Side-Chain Changes in a Minibinder for a Superinfection Exclusion Protein

The starting design was a helical minibinder of 93 residues, modelled with its first and third helices lying against the target, a superinfection exclusion protein.

Target sequence: MSKLRISHHPQVPCKAFHVEVSDLDEAIKVRNILVNYDLFQFENRIKPDYANMTTLEEYDEEEGDWIQWYNEDGLDFDEYLRELHQEGEE

Starting binder sequence: GKKVPTLMELQGQMSRLIRLRQQFRDSKDPKEKEELFKQGMETGEIVMESTMMLYFISGEISEEQFEEGMKLLFLILKMLTRSYMRFKAKQAQ

This is the structural model for those sequences.
């Protein structure tokens, strides 16, 4: 079973917030929720500004640590989502 | 002397770096991608310097914030550089 997690920085510099996910579909949902919640907080003046960054990580048994996930073409999660969005048209 | 940035200014520069990487990802113009990469590396230097000044000179950020900030900075730069090298490799095909 592949271990995946979303790593989300709602503001920088700060420790990342992690959410384990089971697959790419869940990763996309979690990422969208976190990004939209940051925007909601900003728009409602709960936070004065934000600079977020969300990445997908996978657990590397050899390294004993989480590493950046890349797809088969070498795209990171953000690049993968951008390609996916362009193909699906929003 | 050189002015120590505020935490807010550091956050602004990190936001700019994140946006430059997104713009690099989104651009289809090779000349624009070269410029965005250059600006990304330059902004990365500013972020590094600002982070160090806030920790070592003003003490405004904690050791944990310094470590997390530097880790994130190098992650962004690594991801941008990896994307850049992939772009250059495709140009050579």
């Amino acid at each position: 079973m592949s271990k995946l997690r979303i790593s989300h920085h709602p503001q920088v510099p700060c420790k990342a917030f992690h959410v384990e996910v089971s697959d790419l579909d869940e990763a996309i949902k979690v990422r969208n929720i976190l990004v939209n919640y940051d925007l909601f907080q900003f728009e409602n003046r709960i936070k004065p500004d934000y600079a977020n960054m969300t990445t997908l990580e996978e657990y590397d048994e050899e390294e004993g640590d989480w590493i950046q996930w890349y797809n088969e073409d070498g795209l990171d999660f953000d690049e993968y989502l951008r390609e996916l969005h362009q193909e699906g048209e929003e | 002397g050189k002015k120590v940035p505020t935490l807010m200014e550091l956050q602004g520069q990190m936001s700019r770096l994140i946006r430059l990487r997104q713009q690099f990802r989104d651009s289809k113009d090779p000349k624009e991608k070269e410029e965005l990469f250059k600006q990304g590396m330059e902004t990365g230097e500013i972020v590094m310097e600002s982070t160090m000044m806030l920790y070592f000179i003003s003490g405004e950020i904690s050791e944990e914030q310094f470590e997390e900030g530097m880790k994130l900075l190098f992650l962004i730069l690594k991801m941008l550089t990896r994307s850049y090298m992939r772009f250059k490799a495709k140009q050579a095909q």

Hydrophobic binder residues, including Met14, Ile18, Leu72, Ile76 and Met79, covered a surface running from the target's loop around Val12 to its strand residues Met53 and Thr55. Charged pairs added to this contact: binder Arg21 met target Asp76 and Asp78, binder Asp26 met target Arg82, binder Glu64 met target Lys15, and binder Arg86 met target Glu79.

Every structure here was computed, and every outcome reflects a predicted interface, not a measured affinity. Each round mutated the best binder so far, called the parent, and compared the variant with it.

Round 1 tested Q65E in helix 3, where binder Gln65 only grazed target Pro13. Predicted binding was about the same, and the starting design remained the parent. Glu65 made no lasting contact with the target, which suggested that the original light touch had been worth little.

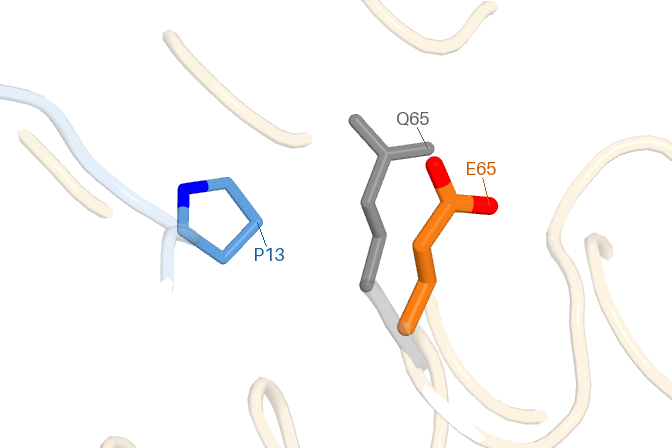
Q65E beside target Pro13, with the old side chain in gray, the new one in orange and the target in blue. Each close-up shows one of several predicted models, with close polar atoms joined by dashes; a bond that most other predictions lack is treated as absent in the text.

Round 2 introduced L72K, also in helix 3, replacing a leucine that rested on target His9 and Val12. This variant was predicted to bind better and became the parent. Lys72 kept the contact with target His9 and formed hydrogen bonds to the backbone of target Pro10 and Val12. Lysine carries an amino group at the end of a long hydrocarbon stem, so it probably preserved some of the packing while satisfying loop carbonyls that leucine could not. Elsewhere, binder Ser15 gained a hydrogen bond to target Asp49.

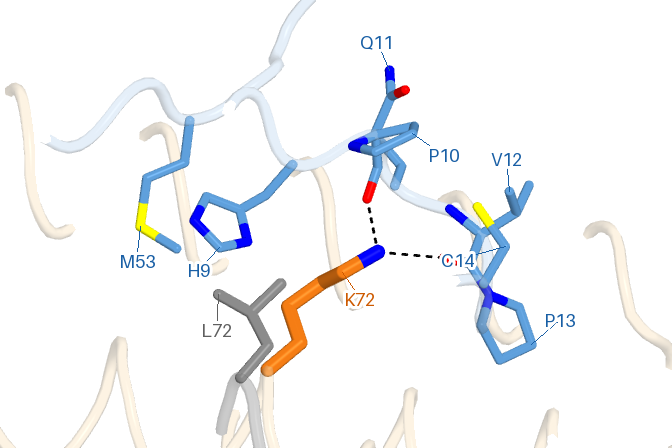
L72K with target residues His9 through Cys14 and Met53.

In round 3, S83A removed a binder hydroxyl that had hydrogen-bonded to target Glu79. The prediction hardly moved, so the parent was kept. Ala83 only brushed the glutamate. The hydrogen bond appeared dispensable, perhaps because water can readily take the place of a serine hydroxyl.

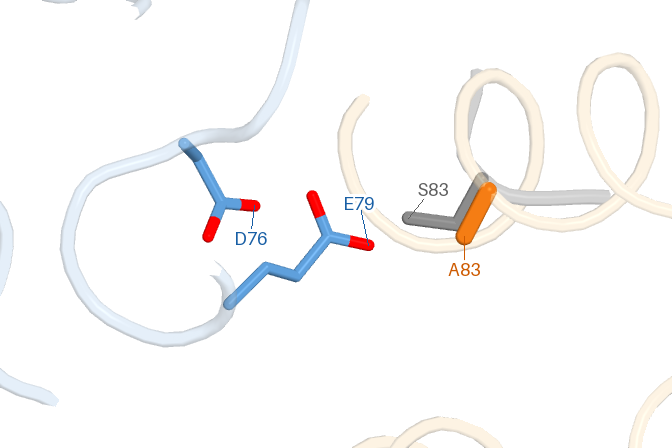
S83A near target Asp76 and Glu79.

Round 4 repeated Q65E, this time in the Lys72 parent, where Gln65 lay more fully against target Pro13. The variant was predicted to bind about equally well and was set aside. Glu65 lay against the proline too, suggesting that this contact could accept either an amide or an acid of similar shape.

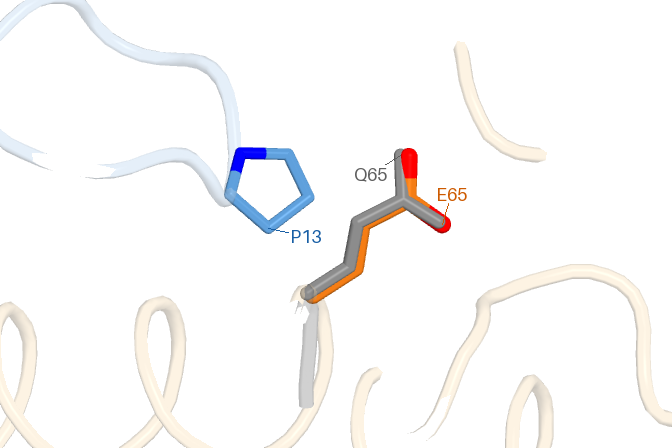
Q65E next to target Pro13.

Round 5 combined D26Q and K72Q. Binder Asp26 had formed a salt bridge with target Arg82, while Lys72 had touched target His9 and bonded to the adjoining loop backbone. Predicted binding was far worse, and neither mutation was kept. Gln26 still touched the arginine but could not pair with its charge. Gln72 contacted target His9, Val12 and Met53, and bonded to the backbone of target Cys14 in place of Pro10 and Val12. Neutral amides seemed poor substitutes for these charged groups, although the cost could not be divided between them.

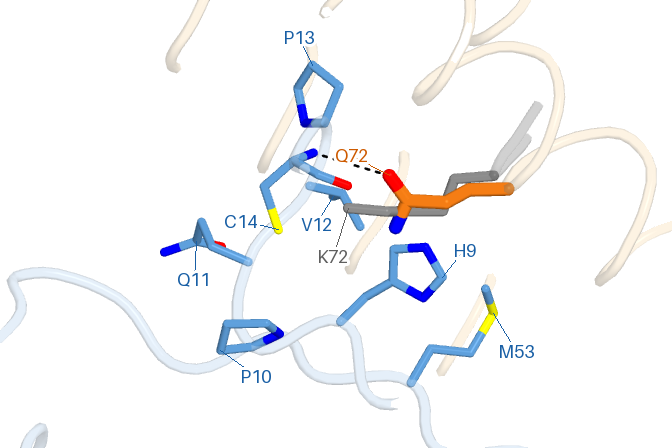
K72Q with target residues His9 through Cys14 and Met53.

Round 6 tried Q65M at the glutamine resting on target Pro13. There was no appreciable change in predicted binding, and the parent stood. Met65 kept the proline contact, so its greater hydrophobicity apparently added little.

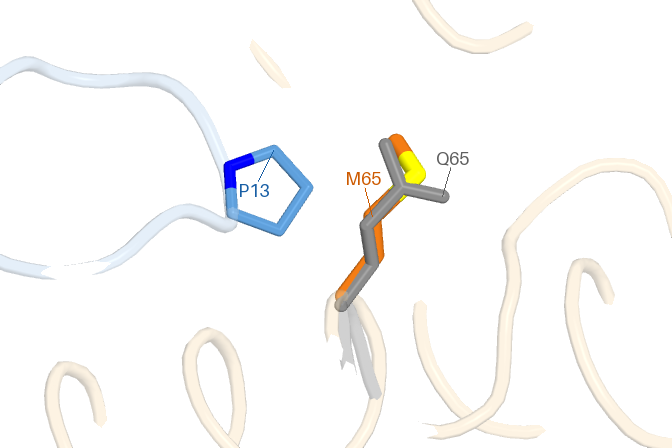
Q65M beside target Pro13.

In round 7, S15W and S83K replaced two binder serines that had hydrogen-bonded to target Asp49 and Glu79, respectively. The double mutant was predicted to bind worse and was dropped. Trp15 leaned on target Ala51 but lacked the serine's hydrogen bond, and binder Arg19 lost a salt bridge to target Asp49. Lys83 touched target Glu79 and gained salt bridges to target Asp76 and Asp78. The bulky tryptophan may have disrupted polar contacts, or the lysine may have competed with binder Arg21 for the same acids; the paired test could not distinguish these possibilities.

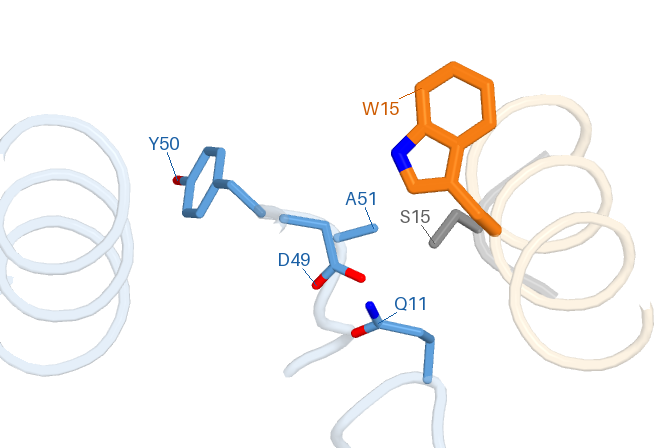
S15W among target Gln11, Asp49, Tyr50 and Ala51.

Round 8 paired D26A with R82M. Binder Asp26 had been the charge partner of target Arg82, while the binder's own Arg82 had lain against target Tyr70 and bonded to the backbone of target Gly74. The parent stayed, because predicted binding worsened. Ala26 scarcely reached the target arginine, and Met82 kept the tyrosine contact without the hydrogen bond. Each mutation removed a polar interaction, and either loss could have been responsible.

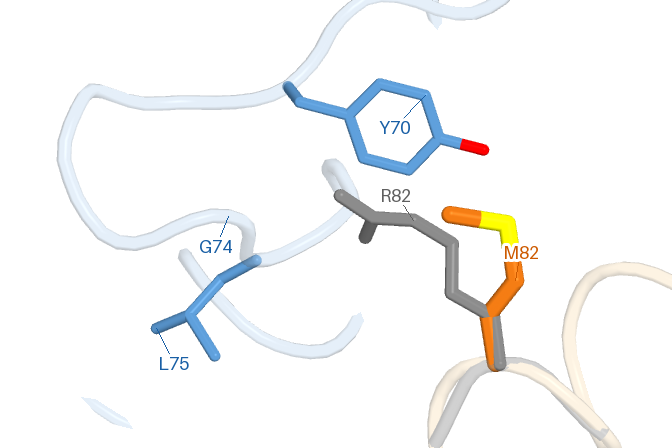
Binder mutation R82M with target Tyr70, Gly74 and Leu75.

Round 9 made Q11I in helix 1, where binder Gln11 sat against target Gln11 and Val12. Better binding was predicted, and Ile11 joined Lys72 in the parent. The isoleucine touched the same two residues, and binder Ile18 gained a contact with target Gln11. The old glutamine had made no steady hydrogen bond to the target, so a nonpolar side chain probably filled the same space without the cost of stripping water from an amide.

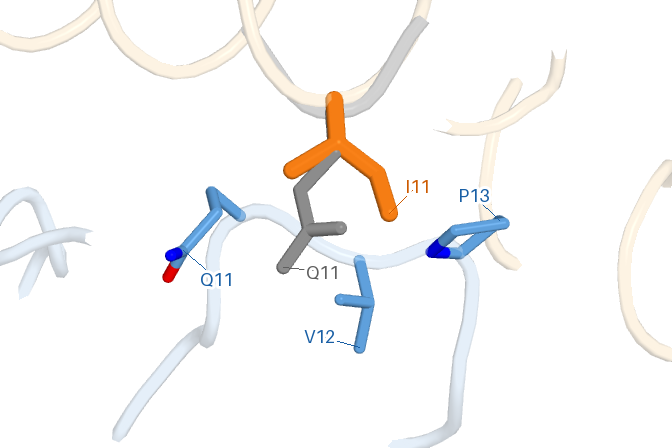
Binder mutation Q11I with target Gln11, Val12 and Pro13.

Round 10 applied Q65L to the new parent, in which Gln65 still rested on target Pro13. The leucine variant was predicted to bind worse and was not kept. Leu65 made only glancing contact with the proline, and binder Lys72 lost its contact with target His9. Leucine branches closer to the backbone than the other residues tried here and may have fitted less easily, although those were tested in earlier parents.

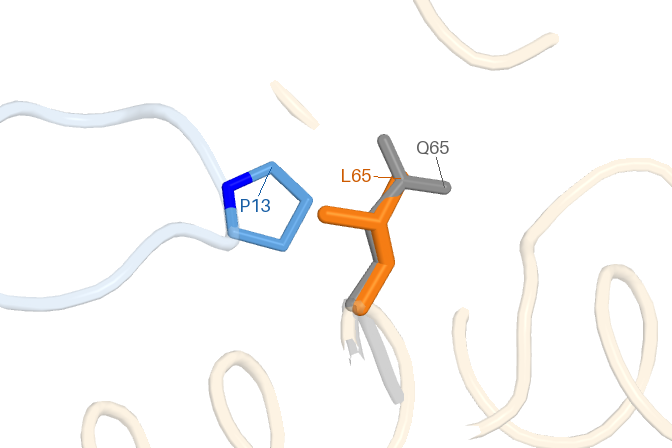
Q65L next to target Pro13.

In round 11, L75F enlarged a binder leucine that nestled against target His9, Met53 and Gln68. The prediction was for worse binding, so the leucine stayed. Phe75 kept all three partners and added target Thr55, but binder Lys72 lost contact with target His9, and binder Leu7 with target Pro13. The rigid ring probably gained its extra contact at the expense of the fit elsewhere.

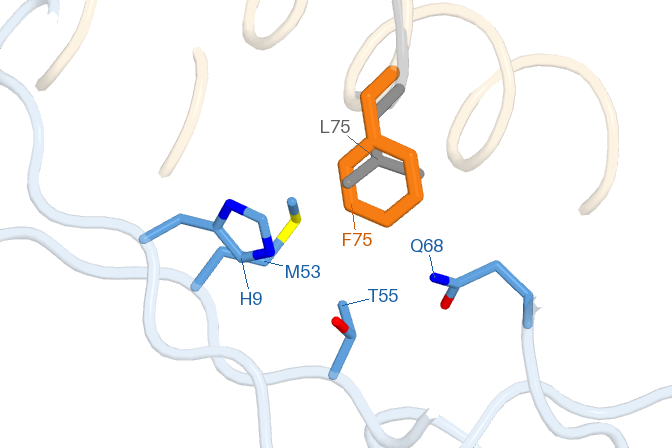
L75F among target His9, Met53, Thr55 and Gln68.

Round 12 examined R86H. Binder Arg86 had bonded to the backbone of target Gly74, touched target Leu75 and formed a salt bridge with target Glu79. The variant came out level with the parent in predicted binding and did not replace it. His86 merely rested against target Gly74. The contacts did not explain why giving up so much had so little effect.

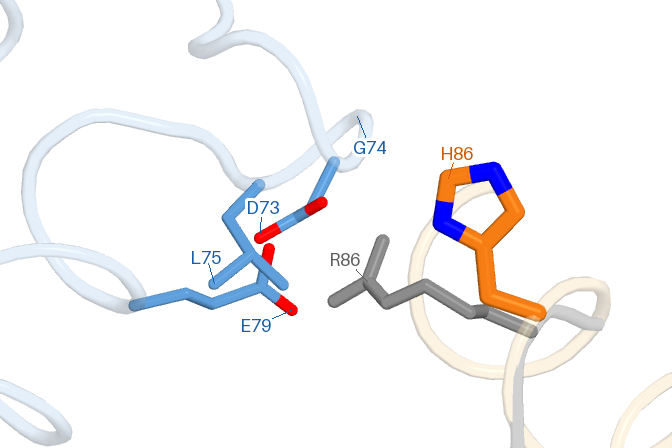
R86H with target Asp73, Gly74, Leu75 and Glu79.

Round 13 moved to helix 2 with M48R, at a methionine that had no persistent contact with the target. Predicted binding was essentially unchanged, and the parent was retained. Arg48 did not engage the target either, which probably explained why the added charge went unnoticed.

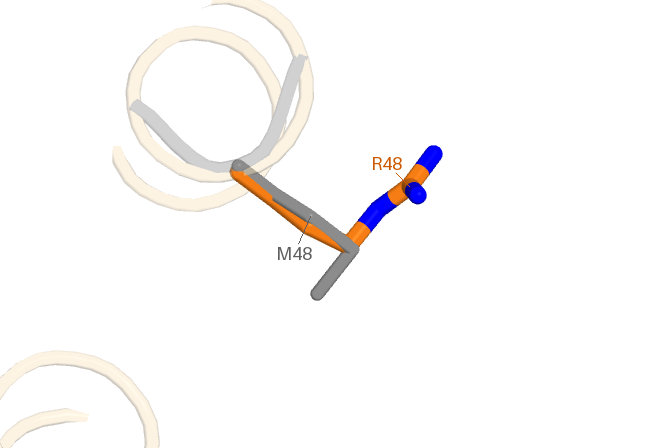
M48R, with no target residue near enough to be drawn.

Round 14 brought together R25L and M79L. Binder Arg25 had touched target Asp78, Glu79 and Arg82, forming a salt bridge with the aspartate but lying near the positive charges of target Arg31 and Arg82. Binder Met79 had touched target Met53, Thr55 and Asp76. The pair was predicted to bind better, and both mutations were carried forward. Leu25 lay against target Glu79 and Arg82, while Leu79 kept only target Asp76. Relief of charge repulsion may have outweighed the lost salt bridge, and the less flexible Leu79 may also have helped, but neither mutation was tested alone.

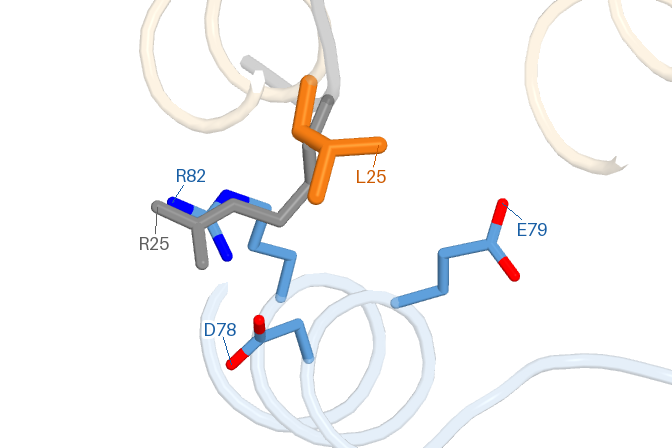
R25L with target Asp78, Glu79 and Arg82.

Round 15 coupled Q22R with Q65E. Binder Gln22 had only skimmed target Arg82, and Gln65 had rested on target Pro13. With predicted binding much the same, the parent was left as it was. Arg22 formed a hydrogen bond to the backbone of target Asn52, and Glu65 kept the proline contact. The new bond perhaps did little more than replace one to water.

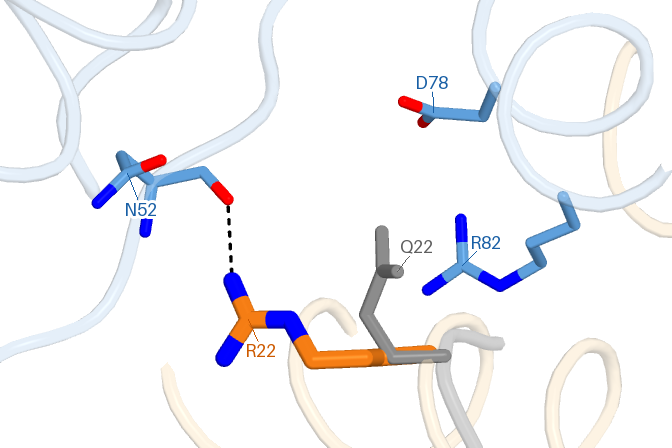
Q22R near target Asn52, Asp78 and Arg82.

Round 16 tested L25R together with K72F. Binder Leu25 had touched target Glu79 and Arg82, while Lys72 had touched target His9 and bonded to the backbone of target Pro10 and Val12. This variant was predicted to bind worse and was discarded. Arg25 kept the leucine's partners but again placed a positive charge near target Arg82. Phe72 covered target His9, Val12 and Met53, yet its ring could not donate the hydrogen bonds. Renewed repulsion and lost backbone bonds were both plausible causes.

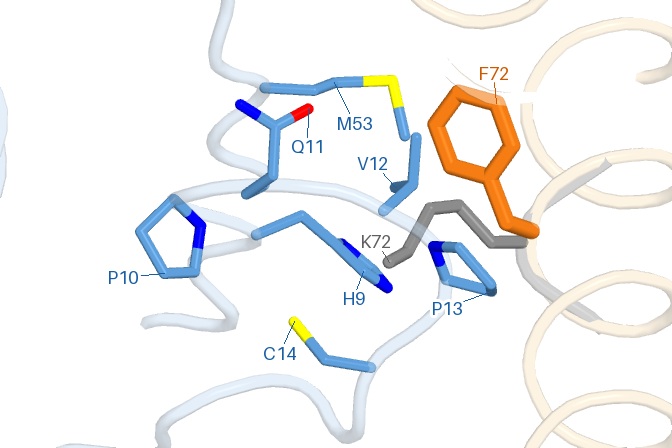
K72F with target residues His9 through Cys14 and Met53.

The best design overall was the round 14 variant, which carried Q11I, R25L, L72K and M79L. It was predicted to bind far better than the starting design, and its interface was modelled with confidence.

Final binder sequence: GKKVPTLMELIGQMSRLIRLRQQFLDSKDPKEKEELFKQGMETGEIVMESTMMLYFISGEISEEQFEEGMKKLFLILKLLTRSYMRFKAKQAQ

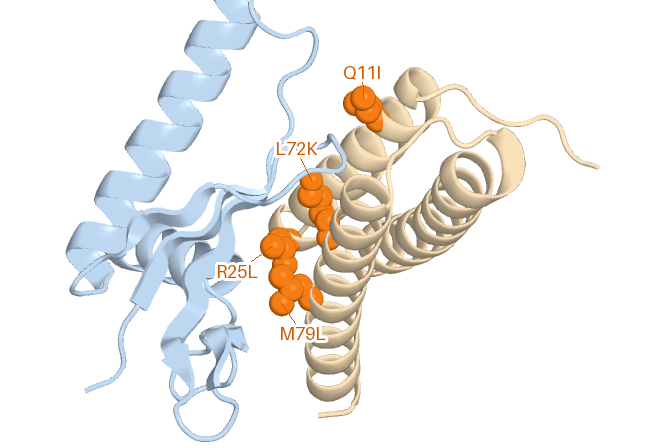
The whole final complex, with the target in pale blue, the binder in pale orange and the side chains that differ from the start as orange spheres.

Taken together, the predictions favored a binder that gripped the target's Pro10 to Val12 loop in two ways, with a nonpolar isoleucine at position 11 and a lysine at position 72 that reached the loop backbone. These were the two gains isolated by single mutations. They also favored leucines at binder positions 25 and 79 as a pair, with the first offering an uncharged surface to target Arg82, and leucine over phenylalanine at position 75, which joined binder Ile76 over target Met53. Binder Ser15, Asp26 and Arg82 appeared worth keeping as polar partners for target Asp49, Arg82 and Gly74, though that evidence came only from double mutants. The salt bridges from binder Arg21 and Glu64 persisted but were never tested.

The predictions weighed against leucine at binder position 65 and extra bulk at 75 and, less certainly, against a large ring at 15, a positive charge at 25 or the loss of the acid at 26. They were largely indifferent to arginine at 48, glutamate or methionine at 65, alanine at 83 and histidine at 86. Matching each side chain to the local charge, space and backbone groups of the target appeared to matter more than simply adding contacts.